Side-chain recognition between an antibody Fv and the galactosyltransferase GALT-1

Target, beta-1,4-galactosyltransferase GALT-1 of Caenorhabditis elegans: KMSICVPALFGNGYDAKRIVEFIELNTLQGIEKIYIYTNQKELDGSMKKTLKYYSDNHKITLIDYTLPFREDGVWYHGQLATVTDCLLRNTGITKYTFFNDFDEFFVPVIKSRTLFETISGLFEDPTIGSQRTALKYINAKIKSAPYSLKNIVSEKRIETRFTKCVVRPEMVFEQGIHHTSRVIQDNYKTVSHGGSLLRVYHYKDK

Starting antibody Fv, heavy and light variable domains: VH: QVQLVESGGGVVQPGRSLRLSCAASGFTFSSYFMNWVRQAPGKGLEWVAVIWHEGDERYYADSVEGRFTISRDNSKNTLYLQMNGLRAEDTAVYYCARELYETDLEFDYWGQGTLVTVSS VL: EIVLTQSPDFQSVTPKEKVTITCRASQWISSYLHWYQQKPDQSPKLLIKRASESFSGVPSRFSGSGSGTDFTLTINSLEAEDAAAYYCHQSMRHPYTFGPGTKVDIK

This is the structural model for those sequences.
Amino acid sequence: KMSICVPALFGNGYDAKRIVEFIELNTLQGIEKIYIYTNQKELDGSMKKTLKYYSDNHKITLIDYTLPFREDGVWYHGQLATVTDCLLRNTGITKYTFFNDFDEFFVPVIKSRTLFETISGLFEDPTIGSQRTALKYINAKIKSAPYSLKNIVSEKRIETRFTKCVVRPEMVFEQGIHHTSRVIQDNYKTVSHGGSLLRVYHYKDK
Amino acid sequence: QVQLVESGGGVVQPGRSLRLSCAASGFTFSSYFMNWVRQAPGKGLEWVAVIWHEGDERYYADSVEGRFTISRDNSKNTLYLQMNGLRAEDTAVYYCARELYETDLEFDYWGQGTLVTVSS
Amino acid sequence: EIVLTQSPDFQSVTPKEKVTITCRASQWISSYLHWYQQKPDQSPKLLIKRASESFSGVPSRFSGSGSGTDFTLTINSLEAEDAAAYYCHQSMRHPYTFGPGTKVDIK
């Protein structure tokens, strides 16, 4: 019913512990499949083992994504290619697909509502193909151990230029990293959600 | 049981500042979102601002953003509204209202209000 | 911003008659619409939450319905104490907004 598409991982900015937390916390929220795009030749051994473990246990779908060459700026366009591939993998299969990085979490605001219930409510209008939600930056260096998303003390800042989307894959023609560029029909809509029901927390190391 | 008591209203000149307080009792204050809602004399209700239960998220109506600051002190069970650059159109009764984020984000209890009058 | 409109602006109604108040949202708000009653010189009080759920202690003559953009508050048999202003409120999206209100008087 719900999946996450994580754009290509370039470089080694994430350790295995962060990946475990991401997968486990989102699984607890009801995410059924996480698609991860990576250049596997550039991963350290700990990361390779972690990703292989989750792939073998059907928690993620790991896709080896290697660009023919690398130049400044090309990684962004490579991310768009992975976003497009992931959108197509979910079309006709997944009801709601999230597009976010490993350090970003979609979190329901209403305590008694699950993520699925919250998203279902936001999409009750059958013409809505995409929901865009602003990032809330959180400084994660505050505590020595990972905590629930609600226990992290952080610097609270809203960034409206950088948003993340959850979509109905079958209604989207062109998906970007921060927005849905085009829906498949003129009567379908993209909507910006103002934060009352759903937040995207972005955990910033530095 | 649930009580919300606003204070700090009064008559002020345009451009001046005023700080409103809302004292809460009869419930676990730190478990609720809190809002300010105002009502100009003879007019309808206008939402002003919300602050989340830990003080970490704040949202404002466009008409007050940049001039008003909502804040809370959970150790004192008190909600605040700092109002700077006051204008005649800010004249209103100001209510604090408790928002239930456990269920549906409704405002289930309101205070009795405090009057702010901005005039020369 | 989501604009809420209410109709009618004013009703003068004979006791025991049915009162119907509508609220229309400029955008889809699911059922995140709440109704408040404000009697003269009093603060607002919650009547109906989430479009149709009665708040504790609210008389059964009050009911709400609707979802999406069109909502209705109904008072099935008006009592004298129901003379008040009635406001709808959406909590779907910041900034939160209220309708302009409907004043109900007794004939």

The site lay mostly on target loops. One stretch ran from the nonpolar Val109 and Ile110 to the basic Lys111 and Arg113. A second, from Ser192 to Tyr201, offered backbone groups, Ser196, Leu197 and Arg199. Around them lay Lys136, the segment from Leu149 to Lys156, and a helix end carrying Gly121, Leu122 and Glu124.

In the starting design, heavy-chain CDR-H3 ran along the first stretch, and CDR-H2 met target Val109, Lys136 and Arg199. Light-chain CDR-L3 gathered around target Ser196, while CDR-L1 reached Glu124 and Asp125. Residues are numbered sequentially along each chain, not by an antibody scheme. All structures and outcomes here came from a predictive model rather than from measurement, and real binding may differ.

Step 1. Heavy-chain Glu102His sharply decreased predicted affinity. The CDR-H3 glutamate had rested against target Lys111 and formed a salt bridge with it, while its backbone hydrogen-bonded to Ser112. With histidine, the Fv could no longer be placed reliably on the target. Histidine is mostly neutral and cannot replace a carboxylate beside a lysine, so the loss of charge pairing was a likely cause. The starting design remained the current lead.

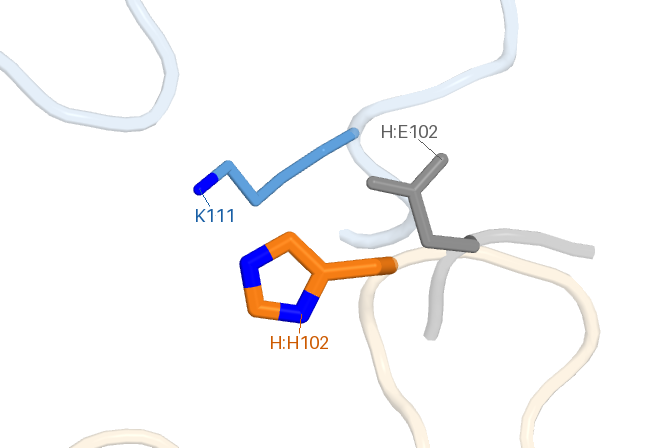
Heavy-chain Glu102His and target Lys111, with the old side chain in gray, the new one in orange and the target in blue. Dashes in these pictures mark polar contacts in a single prediction; the text goes by what most predictions agree on, which may be fewer bonds.

Step 2. Computed binding stayed about level with heavy-chain Arg58Gln. Neither side chain made a lasting contact with the target from this CDR-H2 position. Elsewhere, heavy-chain Asp56 gained a salt bridge to target Lys136 and light-chain Arg93 met target His193, while heavy-chain Trp52 lost touch with target Arg199. These shifts brought no net benefit, and the swap was not kept.

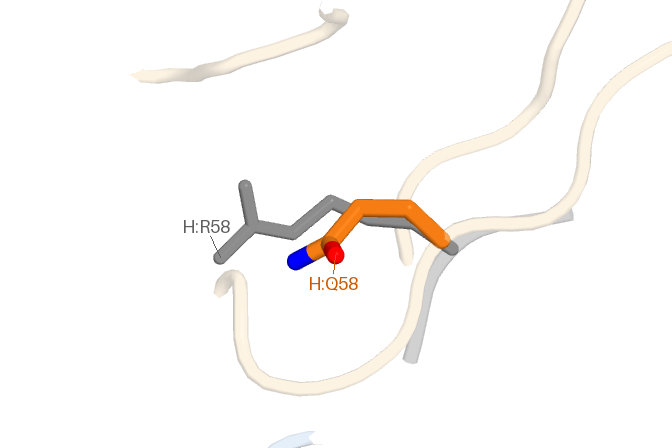
Heavy-chain Arg58Gln, with no target residue near enough to be drawn.

Step 3. At the same position, heavy-chain Arg58Asp was predicted to boost binding. Where arginine had found no steady partner, aspartate formed a salt bridge with target Lys156. Its heavy-chain neighbours also engaged: Glu54 leaned on target Val153, the Gly55 backbone hydrogen-bonded to Lys156, and Asp56 bonded to the backbone of target Ser154. Heavy-chain Trp52 again left target Arg199. Since neutral glutamine had made little difference, the gain probably came from adding a negative charge rather than merely removing a positive one. This variant became the current lead.

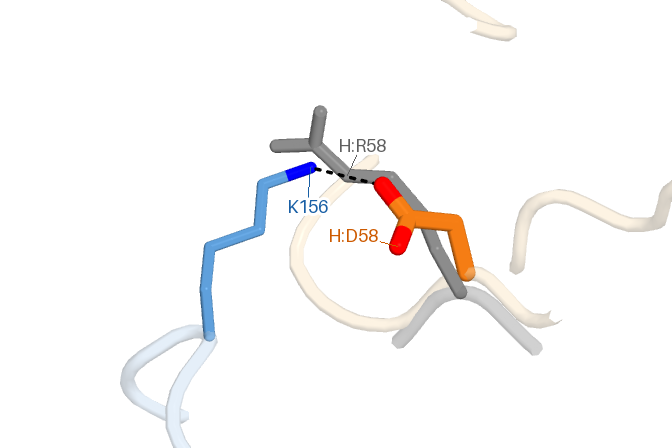
Heavy-chain Arg58Asp beside target Lys156.

Step 4. With light-chain His94Gln, computed binding went down. The CDR-L3 histidine had lain against target Ser196, and glutamine did the same. Light-chain Trp28 shifted from target Asp125 to Gly121, and light-chain Tyr32 gained a hydrogen bond to target Arg113. The contacts did not explain the decline, although a flexible amide may have fitted this surface less well than a flat ring. Histidine was retained.

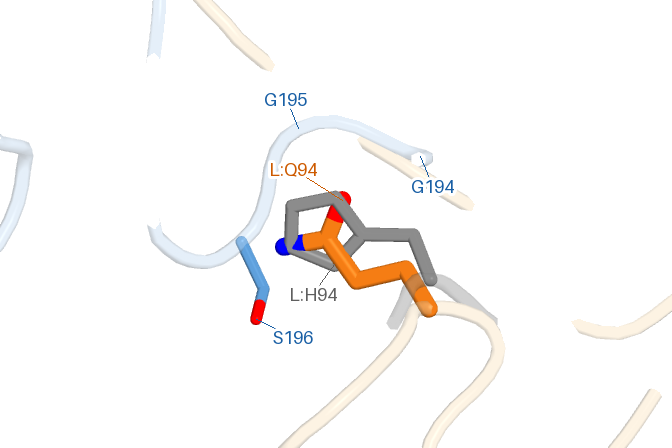
Light-chain His94Gln with target Gly194, Gly195 and Ser196.

Step 5. Light-chain His94Thr was predicted to be severely damaging. Histidine had covered target Ser196, but the threonine variant gave no dependable arrangement of the complex from which to read new contacts. Threonine is short and branches close to the backbone, so it may have been unable to span the same surface. The current lead was unchanged.

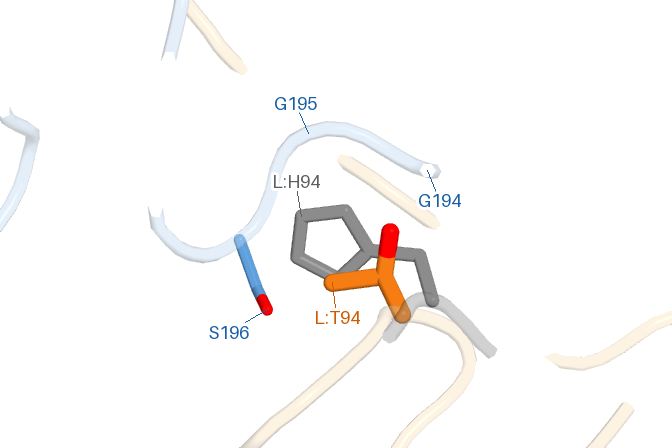
Light-chain His94Thr shown with the target loop of Gly194, Gly195 and Ser196.

Step 6. The swap light-chain His94Tyr was predicted to be tolerated, with no clear gain. Tyrosine kept the contact with target Ser196 and extended it to Gly195, while light-chain Tyr32 and Arg50 picked up contacts with target Arg113. Taken together, the variants at position 94 suggested a preference for an aromatic ring, which can lie flat on the exposed backbone of a glycine-rich loop. The current lead kept its histidine.

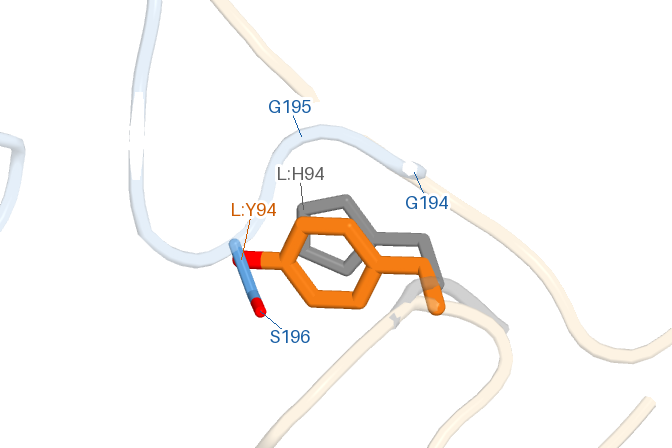
Light-chain His94Tyr alongside target Gly194, Gly195 and Ser196.

Step 7. Heavy-chain Glu54His increased predicted affinity. Like the glutamate, histidine rested on target Val153, but it also hydrogen-bonded to the backbone of Lys150. Heavy-chain Trp52 and His53 closed onto target Leu149, with His53 bonding to its backbone. At target Ser196, a contact from heavy-chain Leu105 and a backbone hydrogen bond from light-chain Ser91 were lost. Unlike a carboxylate, an imidazole can donate a hydrogen bond to a backbone carbonyl, which plausibly helped seat CDR-H2. The swap joined Arg58Asp in the current lead.

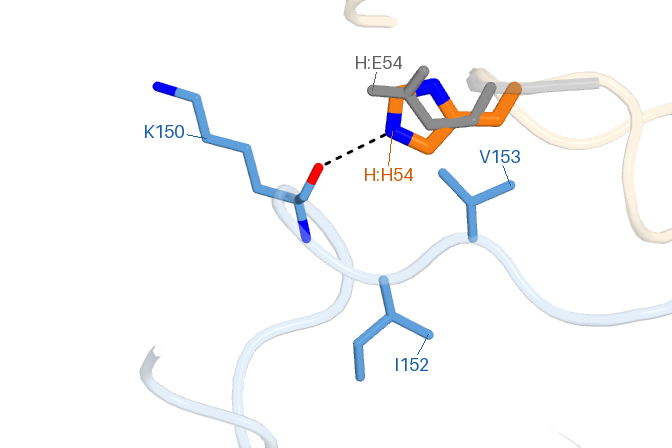
Heavy-chain Glu54His with target Lys150, Ile152 and Val153.

Step 8. Heavy-chain Glu102Asp left predicted affinity essentially unchanged. Aspartate preserved the salt bridge to target Lys111 and the backbone hydrogen bonds to Ser112, although the shorter side chain no longer lay along the lysine. Set beside the histidine variant, this implied that charge mattered more than length at this position. Glutamate stayed in the current lead.

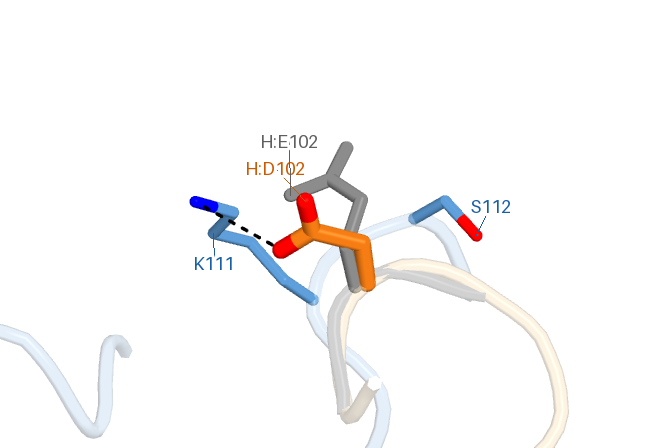
Heavy-chain Glu102Asp next to target Lys111 and Ser112.

Step 9. In CDR-L3, light-chain Ser91Gln was predicted to diminish binding. Serine had only grazed target Ser196 and Leu197. Glutamine restored the backbone hydrogen bond to Ser196, and some other contacts appeared, but heavy-chain Trp52 and His53 lost their hold on target Leu149. A longer polar side chain may have tilted the Fv at the expense of CDR-H2. The swap was set aside.

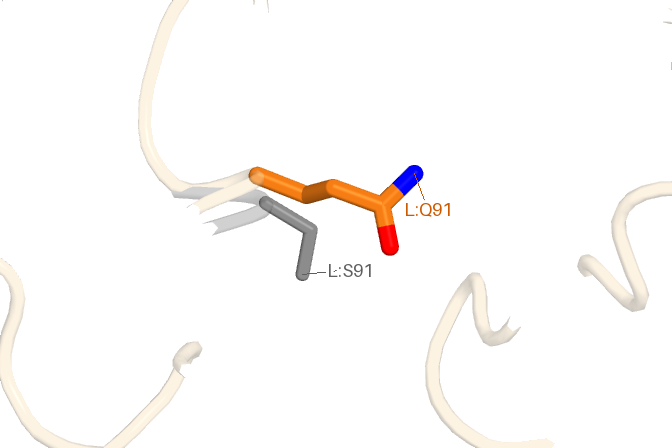
Light-chain Ser91Gln, with no target residue within drawing distance.

Step 10. With light-chain Ser91Phe, computed binding went up. The phenyl ring settled against target Leu197, which serine had scarcely reached, while light-chain Met92 gave up that leucine and light-chain Tyr32 left target Ile110. Hydrogen bonds also moved: light-chain Trp28 replaced Ser30 as the partner of target Glu124, Ser30 turned to the backbone of target Gly121, and the heavy-chain Thr103 backbone bonded to target Ser112. Covering a nonpolar leucine with a nonpolar ring was the likeliest source of the gain. Phe91 was carried into the current lead.

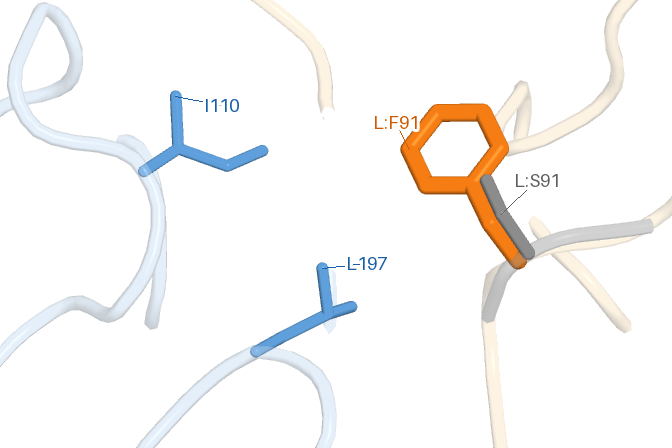
Light-chain Ser91Phe with target Ile110 and Leu197.

Step 11. Enlarging that ring by light-chain Phe91Trp made predicted affinity decrease steeply. Phenylalanine had fitted against target Leu197, whereas tryptophan left the position of the Fv uncertain. The space seemed to suit a nonpolar ring of moderate size, and the indole was probably too bulky for it. Phenylalanine was kept.

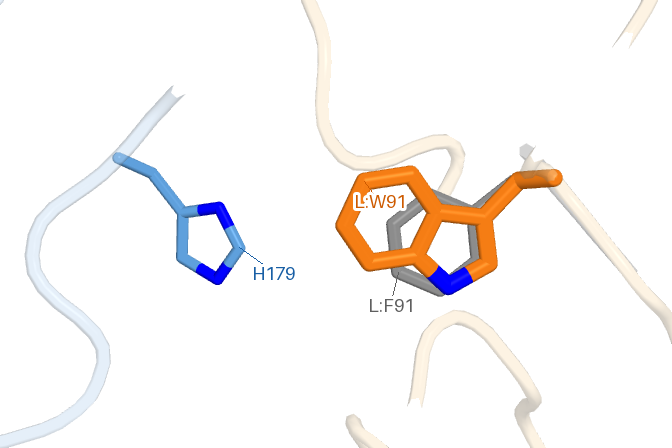
Light-chain Phe91Trp near target His179, with the earlier Fv superimposed on the new placement.

Step 12. Heavy-chain Asp104Phe + light-chain Trp28His + light-chain Ser30Tyr was predicted to be highly damaging. Asp104 had formed a salt bridge with target Arg113. Trp28 had lain over target Glu124 and Asp125, and the small Ser30 had bonded to the backbone of target Gly121. No trustworthy complex emerged for the variant. Lost charge pairing, a smaller ring and crowding at the helix end were all possible causes, and their effects could not be separated. None of the swaps was retained.

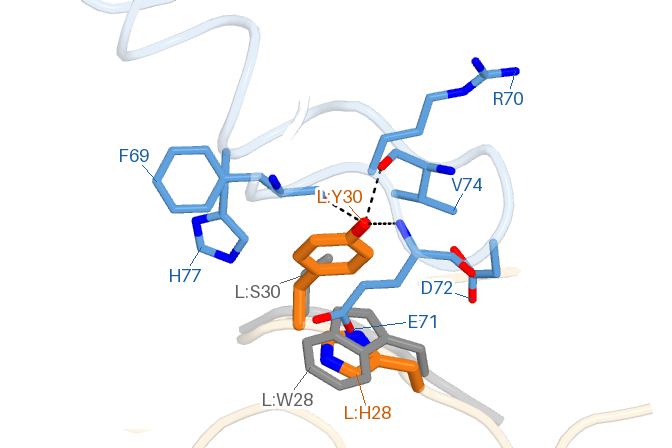
Light-chain Trp28His + Ser30Tyr with target Phe69, Arg70, Glu71, Asp72, Val74 and His77, the earlier Fv overlaid on the new placement.

Step 13. After heavy-chain Glu57Tyr + heavy-chain Thr103Glu + light-chain Arg50Trp, computed binding went far down. Glu57 had touched target Lys136 and paired with Arg199, the Thr103 backbone had bonded to target Ser112, and Arg50 had sat against the like-charged target Arg113. The new contacts were too uncertain to describe. Any relief of repulsion may have been outweighed by the lost salt bridge or the added bulk, but no single swap could be blamed. The current lead stood.

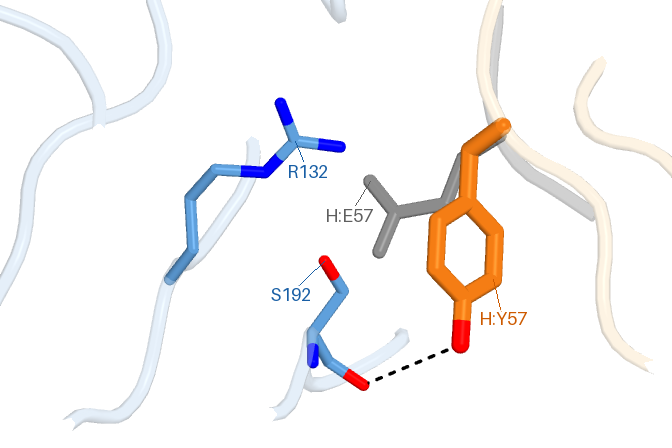
Heavy-chain Glu57Tyr with target Arg132 and Ser192, the earlier Fv aligned to the new placement.

Step 14. Heavy-chain Asp56Leu + light-chain Met92Tyr was predicted to diminish binding greatly. Asp56 had hydrogen-bonded to both the side chain and the backbone of target Ser154, and Met92 had nestled against target Leu122. The variant settled into no convincing binding mode. Leucine cannot make side-chain hydrogen bonds, and tyrosine is less pliable than methionine, so either swap or both could have been responsible. Neither was kept.

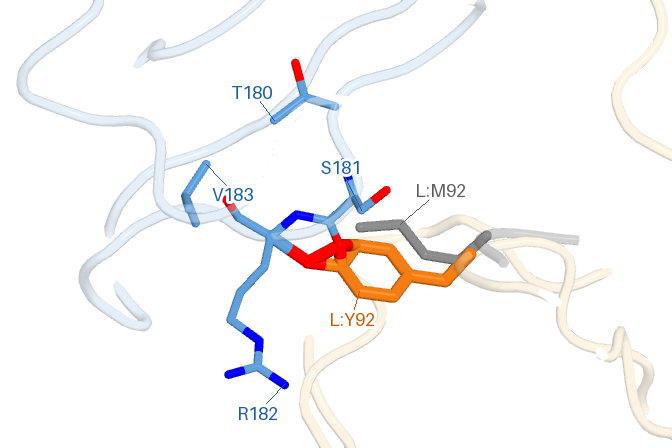
Light-chain Met92Tyr with target Thr180, Ser181, Arg182 and Val183, the earlier Fv superimposed on the new placement.

The best design was the lead from step 10, carrying heavy-chain Glu54His + heavy-chain Arg58Asp + light-chain Ser91Phe. Its predicted affinity was far above that of the start, and its interface was modelled with confidence.

Final Fv: VH: QVQLVESGGGVVQPGRSLRLSCAASGFTFSSYFMNWVRQAPGKGLEWVAVIWHHGDEDYYADSVEGRFTISRDNSKNTLYLQMNGLRAEDTAVYYCARELYETDLEFDYWGQGTLVTVSS VL: EIVLTQSPDFQSVTPKEKVTITCRASQWISSYLHWYQQKPDQSPKLLIKRASESFSGVPSRFSGSGSGTDFTLTINSLEAEDAAAYYCHQFMRHPYTFGPGTKVDIK

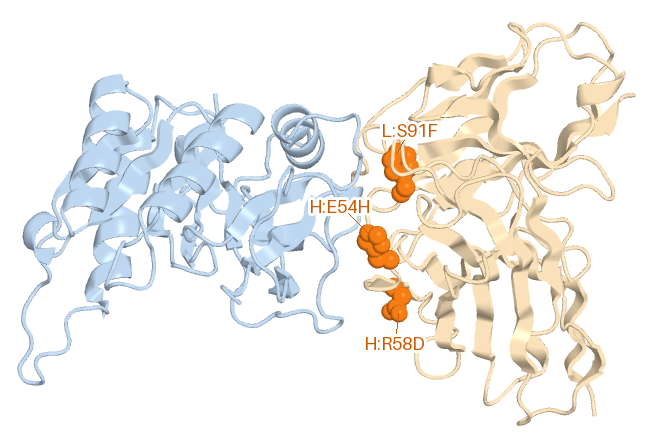
The final complex, with the target in pale blue, the Fv in pale orange and the side chains that differ from the start as orange spheres.

Overall, the predictions favored acidic heavy-chain residues opposite the target's basic ones: Glu or Asp at 102 for Lys111, with Asp104 facing Arg113 and Glu57 facing Arg199, although the latter two were never changed alone. Along target Leu149 to Lys156, they favored histidine at heavy-chain 54 and aspartate at 58, flanking the hydrogen-bonding Asp56. The Asp58 salt bridge was not among the final contacts, so its lasting contribution may have been general charge matching or loop placement.

On the light chain, the predictions favored phenylalanine at 91 against target Leu197 and a flat ring, His or Tyr, at 94 against target Ser196, while Trp28, Ser30 and Met92 covered the helix end. They argued against histidine at heavy-chain 102, glutamine or tryptophan at light-chain 91, glutamine or threonine at light-chain 94, and combined swaps that included trading an interface carboxylate for a bulky, uncharged side chain.